Side-chain edits in a minibinder against an adenosylcobinamide kinase

A binder at this site had to cover exposed tyrosines and glycine-containing loops while accommodating lysines, arginines and glutamates close by. The target was the bifunctional adenosylcobinamide kinase/adenosylcobinamide-phosphate guanylyltransferase from Bacillaceae, and the binder had 94 residues. All structures and binding effects were computed, not measured, and may be mistaken.

Target sequence: MHVVIGGAYSGKRQFVRENWESFQLISAYEKKHWDESVTEAVIAYEGFEVWVEELLDNGKSNDEIINWFKQWLNDLDNRNVILIMLEIGKGIVPIEEKNRRLRDIVGWIQQEAVRQADKATSIWHGLAKTMK

Starting binder: GRLKRVDELLDRIEKLLDENPKENADEILSLHAQAFFILKAMVAERSEPRETLRRAKRAKRIGIRMKEKGVDIESRIIYLLTKYIEALEKILAQ

Backbone model:
């Protein structure tokens, strides 16, 4: 499993396209969910903050969402999985409690993803830096 | 100020989109990123919420137009601008 992390306008998706010739993209921004049918050998997931927000809106607690993510990771076939993760919340002051919870939960699941990853890459202004 | 700078950036993007969007894609993306980060900061500070809202809406519309013209703006940028618009609307409704 490979984790790619970066902020807005960092070039995360371009980095993935340059390093993997072919993959199925499962994007929350395109209204797909984490349980979408897998049809290719390499699978990339993105938009975890959208999925976390959906779970918050459905009344899930922070712990329930973190446990969902841990269980989801455990159930994945990790050999050819890429997690594209947005570094959210830096420089943004949340107005609502939901947005504070969103920032905190996304931070927690990113740490867990990096802990479990074989390789993690941080993207900043189009520059890739190996985290592990 | 900062909103005047956002207007200048967005005006320049629109001109480039009218001329040669694909040839100008890197410049267009750079200008939009600059406008995006100014707007992000103003949302966080709750600075001039009505005028910031107007520009966030314009930046979102321009981002959609960038995609239509073949400039490769990531969908997460449109998502974040939508979140900023929602936050500003909530501030103004209080």

The binder faced the target with its second helix, its fourth helix and the loop preceding the fourth. Each variant was made from the best design so far, the incumbent, and compared with it. Edited positions always belong to the binder.

The first variant combined Lys40Leu and Ser75Asp. Lys40 had hydrogen-bonded to the backbone of target Lys90, and Ser75 had rested against target Tyr29. Predicted binding was essentially unchanged, so the starting design stayed. Leu40 touched target Gly91 and Asp75 kept the tyrosine contact, suggesting that the lost hydrogen bond was dispensable.

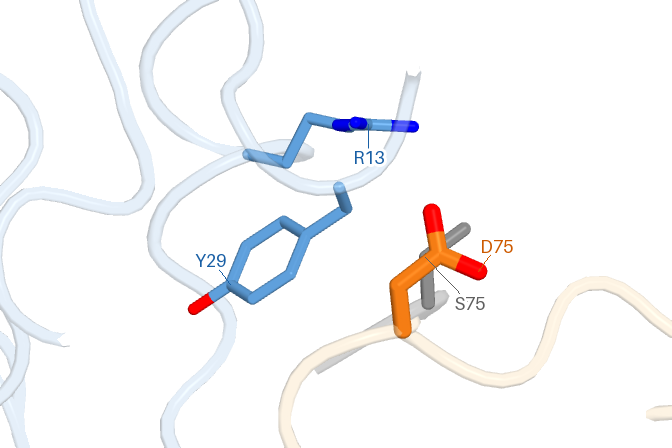
Ser75Asp near target Arg13 and Tyr29, with the old side chain gray, the new one orange and target residues blue. These views use one predicted model apiece and draw its polar contacts as dashes; the description keeps to bonds found in a majority of the models.

Ile73Glu and Tyr84Phe were tested together. Ile73, in the loop, had only grazed target Tyr9, and Tyr84 had no consistent partner. The variant was far inferior by the score and was dropped. It could not be placed reliably on the target, so the contacts offered no explanation and neither edit could be singled out.

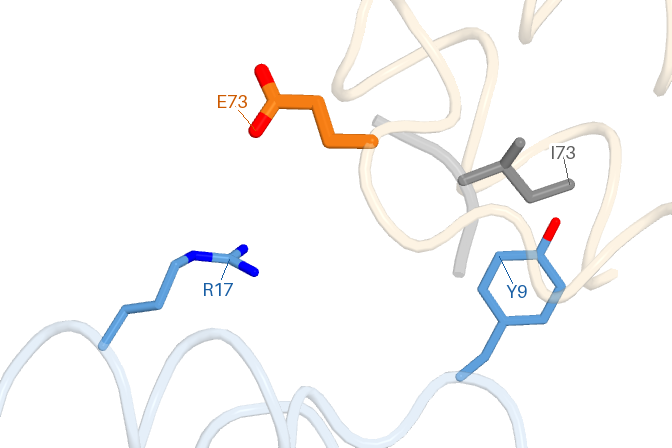
Ile73Glu near target Tyr9 and Arg17, with the variant overlaid on the earlier design's pose.

Phe36Tyr and Lys40Pro changed the ring lying against target Ala8 and Tyr9 and the lysine bonded to the backbone of target Lys90. The pair came out level in the prediction and was not kept. Tyr36 preserved both ring contacts, while Pro40 had no stable partner and binder Tyr79 left target Tyr29. Since even helix-disrupting proline was tolerated, Lys40 probably contributed little.

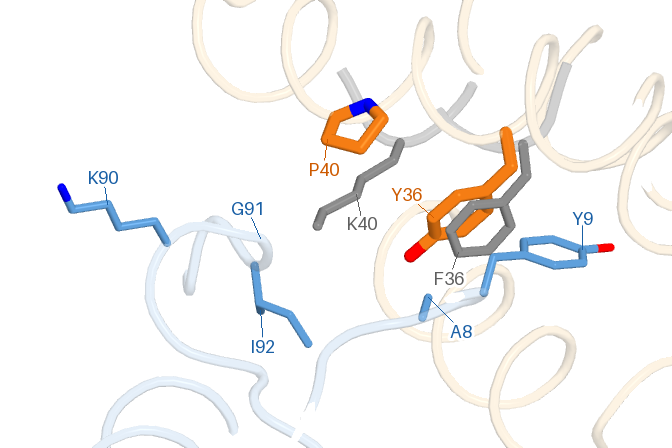
Phe36Tyr and Lys40Pro with target Ala8, Tyr9, Lys90, Gly91 and Ile92.

Glu74Arg reversed the charge of a loop residue that had hydrogen-bonded to the backbone of target Arg13. This was predicted to weaken binding greatly and was rejected. No dependable pose emerged, although repulsion from target Lys12 and Arg13 was a plausible cause.

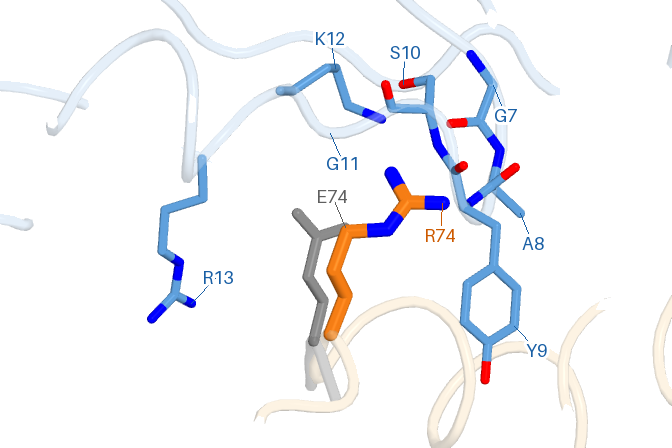
Glu74Arg beside the target segment from Gly7 to Arg13, with the variant overlaid on the earlier design's pose.

The next variant carried Ala33Glu and Arg76Ser. Ala33, in the second helix, had touched target Tyr9. Arg76, in the fourth, had formed a salt bridge with target Glu46 and lain against Tyr29 and the like-charged Lys12. The variant came out far ahead in the prediction and became the incumbent. Glu33 still touched the tyrosine, and Ser76 hydrogen-bonded to target Lys12 while contacting Tyr29 and Leu86. Binder Glu74 also gained a salt bridge to that lysine. Relief of charge repulsion was a likely contributor, though the two edits were not separated.

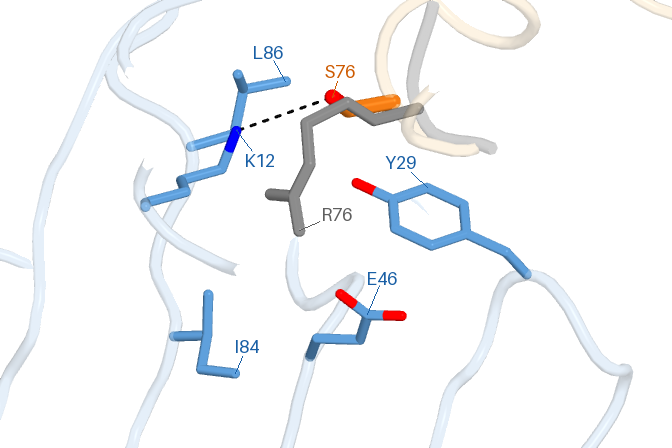
Arg76Ser among target Lys12, Tyr29, Glu46, Ile84 and Leu86.

Glu74Thr and Ile77Phe followed. Glu74 had engaged target Lys12 and Arg13, and Ile77 had sat against target Ala8 and Tyr9. Together the edits were expected to hurt badly, and both were discarded. Thr74 made no lasting contact, Phe77 reached only the tyrosine, and binder Phe36 and Phe37 lost contacts with the same target loop. The missing acid, the bulkier ring or both could have been responsible.

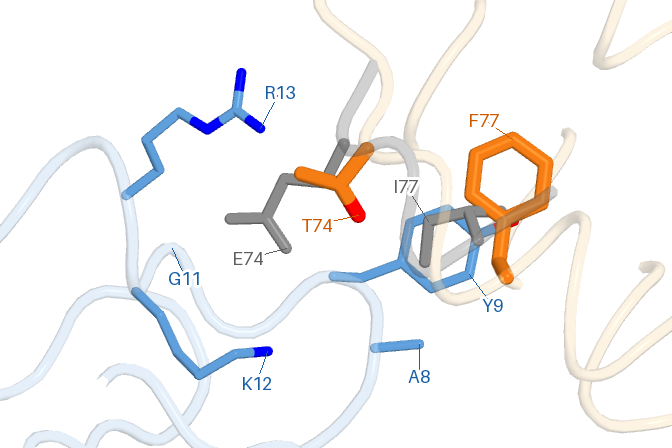
Glu74Thr and Ile77Phe with target Ala8, Tyr9, Gly11, Lys12 and Arg13.

Arg61Lys altered a third-helix residue with no regular target contact, while Ser76Glu replaced the serine touching target Lys12, Tyr29 and Leu86. The combination was superior by the score and was carried forward. Lys61 remained off the interface. Glu76 formed a salt bridge with target Lys12, taking over from binder Glu74, and binder Ser75 gained a hydrogen bond to target Glu30. The new charge pair seemed the likelier cause, but it was not tested alone.

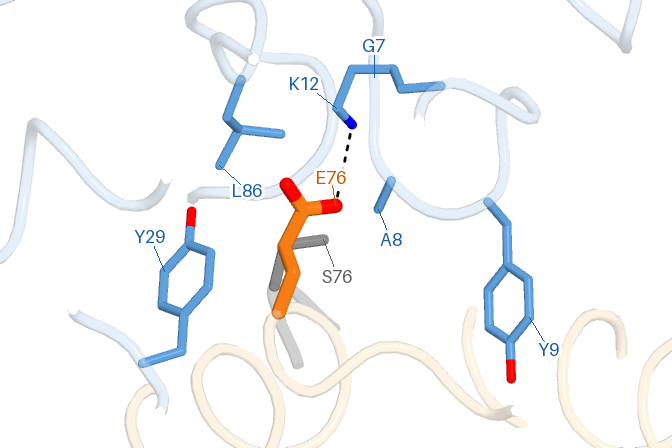
Ser76Glu with target Lys12, Tyr29, Leu86 and the Gly7 to Tyr9 loop.

Lys83Arg lengthened a fourth-helix residue that had formed a salt bridge with target Glu53. No clear change in affinity was expected, and the lysine was retained. Arg83 kept the bridge and hydrogen-bonded to target Asn99, but also approached the positive target Lys98. These effects may have cancelled.

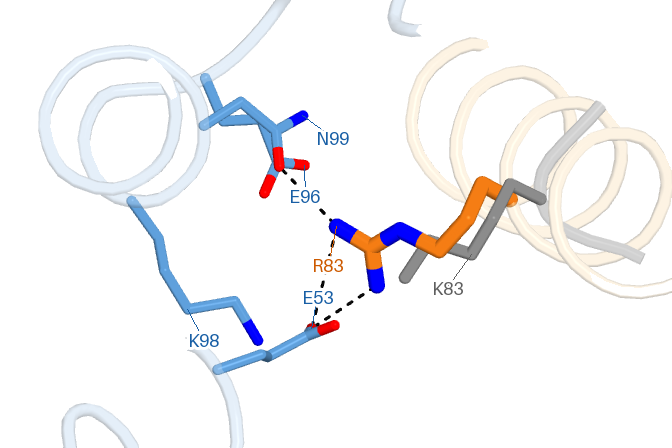
Lys83Arg with target Glu53, Glu96, Lys98 and Asn99.

Tyr79Leu removed a fourth-helix ring that had spanned target Tyr29, Glu49 and Val50. The edit was expected to reduce affinity sharply and was set aside. Leu79 reached only the tyrosine, and binder Glu74, Ser75 and Leu80 each lost a contact. This spread suggested that leucine disturbed the seating of the helix.

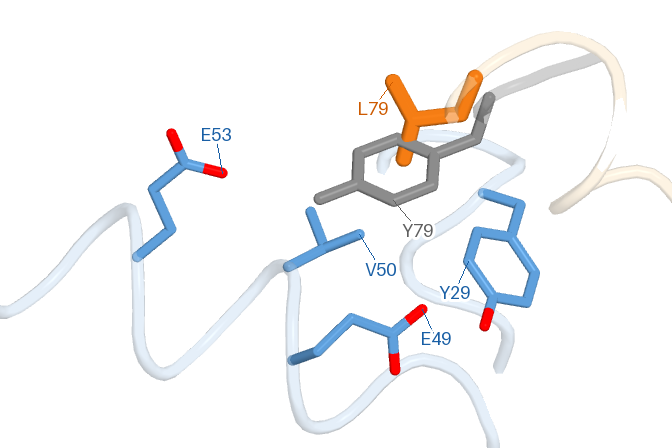
Tyr79Leu with target Tyr29, Glu49, Val50 and Glu53.

Glu76Asp shortened the acid paired with target Lys12. It was accompanied by Tyr84Lys, at a residue that by then touched target Val93 and hydrogen-bonded to the backbone of Gly91. This variant fell far behind in the prediction, leaving the incumbent in place. Asp76 preserved the salt bridge, whereas Lys84 had no settled partner. Loss of the ring was the more evident defect, although the shorter acid may also have shifted the binder.

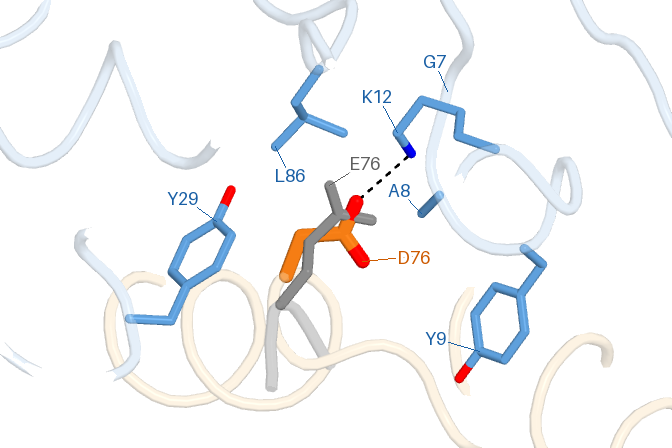
Glu76Asp with target Lys12, Tyr29, Leu86 and the Gly7 to Tyr9 loop.

Ile77Leu moved the branch point of a side chain resting on target Ala8 and Tyr9. The prediction was for weaker binding, so isoleucine stayed. Leu77 kept the tyrosine but lost the alanine, as Phe77 had. Shape therefore appeared to matter here beyond hydrophobicity alone.

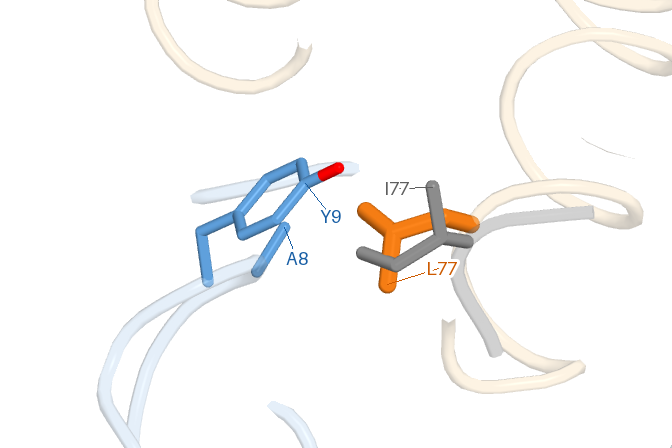
Ile77Leu against target Ala8 and Tyr9.

Glu33Val and Tyr79Val replaced the acid touching target Tyr9 and the ring covering target Tyr29, Glu49 and Val50. By the score the result was much inferior, and it was not adopted. Val33 still met target Tyr9, and Val79 met only Tyr29. Binder Ile77 and Leu80 lost target Ala8 and Leu86, respectively. This variant alone could not show which edit had loosened the packing.

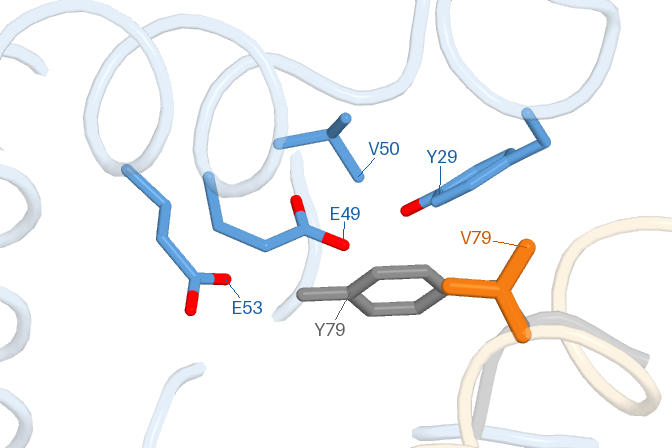
Tyr79Val with target Tyr29, Glu49, Val50 and Glu53.

Glu74Arg was then paired with Lys90Arg. Glu74 had contacted target Arg13, while binder Lys90 had no persistent partner in this incumbent. The edits were expected to hurt and were not retained. Arg90 gained a salt bridge to target Glu96 and contact with Ile95, but Arg74 lost the backbone hydrogen bond and placed its charge beside target Arg13. Repulsion there was consistent with the earlier result for Glu74Arg.

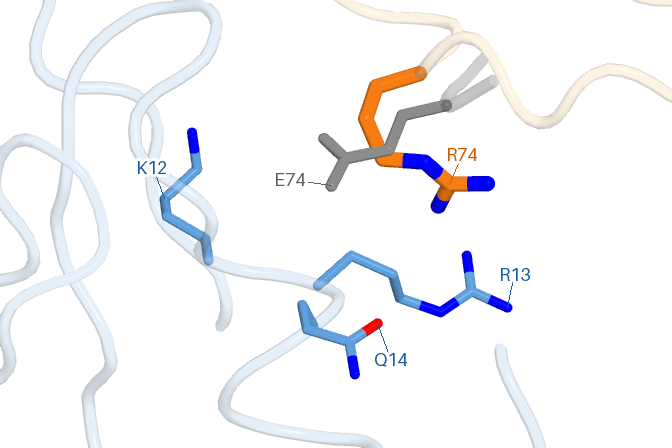
Glu74Arg beside target Lys12, Arg13 and Gln14.

Tyr79Val was next made alone, again removing the ring from target Tyr29, Glu49 and Val50. It scored about the same as the incumbent, which remained. Val79 touched only Tyr29, but the surrounding contacts held. The ring was thus apparently not essential, and its absence could not by itself explain the leucine result. The comparison also implicated Glu33Val, alone or in combination, in the large decline of the double-valine variant.

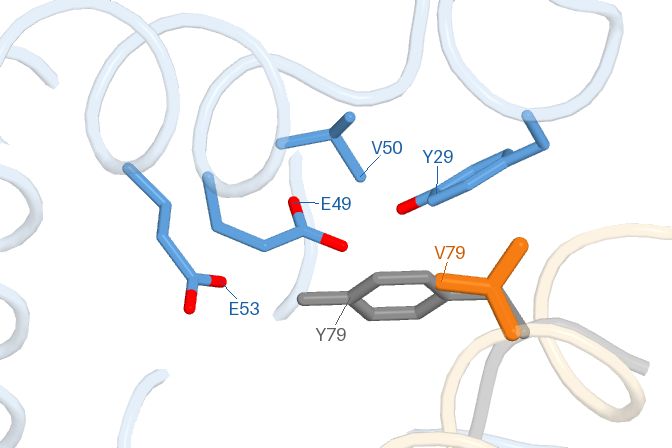
The single Tyr79Val edit with target Tyr29, Glu49, Val50 and Glu53.

Lys40Glu reversed the charge of a second-helix residue that now lay against target Gly91. It was predicted to strengthen binding and gave the new incumbent. Glu40 contacted target Lys90 as well as Gly91, binder Ala44 reached that lysine too, and binder Lys83 touched target Ile92. No salt bridge appeared at position 40, but an acid probably suited the nearby positive charge. Simple removal of lysine seemed insufficient, given the level results for variants containing leucine or proline.

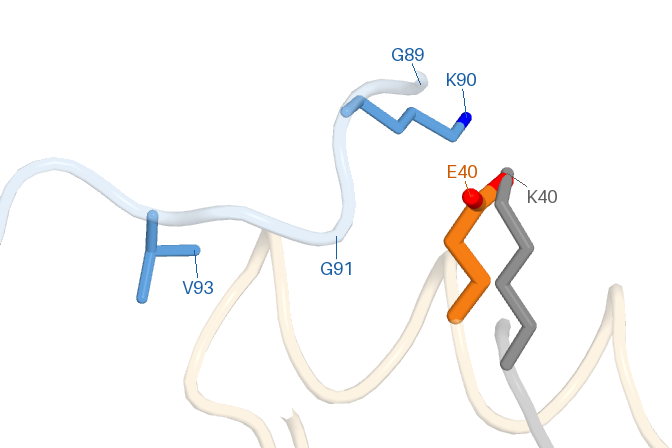
Lys40Glu with target Gly89, Lys90, Gly91 and Val93.

Val43Phe enlarged a residue touching target Val93, and Glu76Gln neutralized the partner of target Lys12. A large reduction in affinity was expected, and the variant was rejected. Phe43 kept its contact, while Gln76 exchanged the salt bridge for hydrogen bonds to target Lys12 and Tyr29. Binder Phe37, Ala44 and Lys83 each lost a contact. Lost charge pairing and added bulk were both plausible causes.

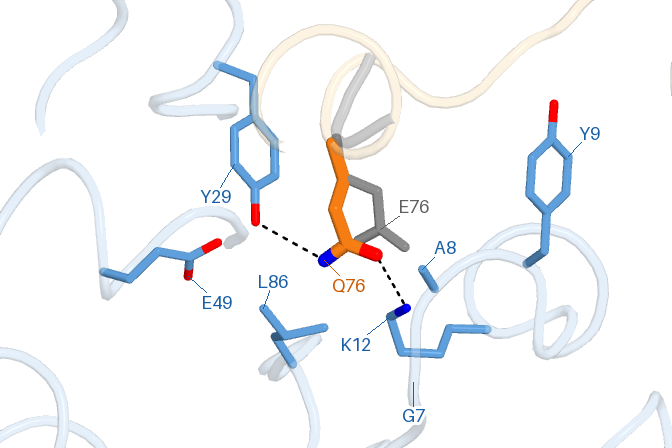
Glu76Gln with target residues including Lys12, Tyr29, Glu49 and Leu86.

Phe36Met and Glu40Lys changed the ring on target Ala8 and Tyr9 and the acid beside target Lys90 and Gly91. The pair finished well behind in the prediction and was dropped. Met36 touched only the tyrosine, and binder Phe37 lost both of its partners. Lys40 regained a hydrogen bond to the backbone of target Lys90. The decline exceeded the earlier gain from Lys40Glu, suggesting that losing the ring added a cost.

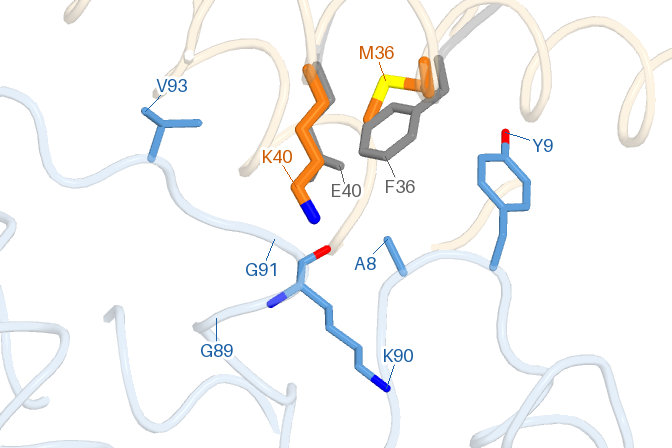
Glu40Lys and Phe36Met with target Ala8, Tyr9, Gly89, Lys90, Gly91 and Val93.

Ala41Ser added a hydroxyl to a second-helix residue that had just brushed target Lys90. It was expected neither to help nor to hurt, and alanine was kept. Ser41 hydrogen-bonded to the lysine, but such a bond may have gained little over bonding to water.

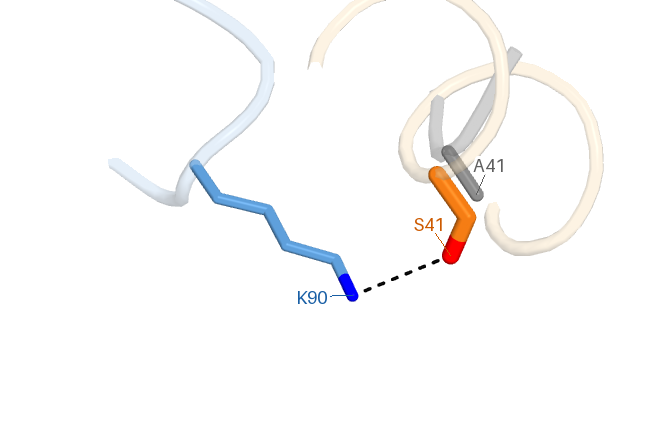
Ala41Ser beside target Lys90.

The best design overall was the incumbent established by Lys40Glu. It differed from the start by Ala33Glu, Lys40Glu, Arg61Lys and Arg76Glu, was far superior by the score, and had a confidently modelled interface.

Final binder: GRLKRVDELLDRIEKLLDENPKENADEILSLHEQAFFILEAMVAERSEPRETLRRAKRAKKIGIRMKEKGVDIESEIIYLLTKYIEALEKILAQ

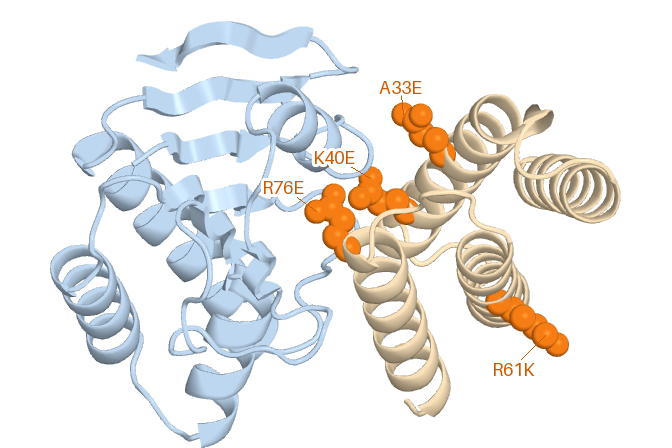
The final complex, with the target pale blue, the binder pale orange and side chains that differ from the start shown as orange spheres.

The predictions favored a close-fitting hydrophobic patch flanked by acids. Binder Phe36, Phe37 and Ile77 covered target Ala8 and Tyr9, with an aromatic ring preferred at 36 and isoleucine at 77. Glutamate was favored at binder position 76 opposite target Lys12, at 74 beside target Arg13 and at 40 near target Lys90. It also appeared preferable to valine at 33, for reasons the contacts did not reveal.

Elsewhere, binder position 83 accepted lysine or arginine opposite target Glu53, and position 79 accepted tyrosine or valine against target Tyr29. Tyrosine remained the supported choice at binder position 84, although its replacements were tested only in pairs. The predictions argued against positive charge at binder positions 40, 74 and 76, against leucine at 77 or 79, and against assuming that an added hydrogen bond would improve binding.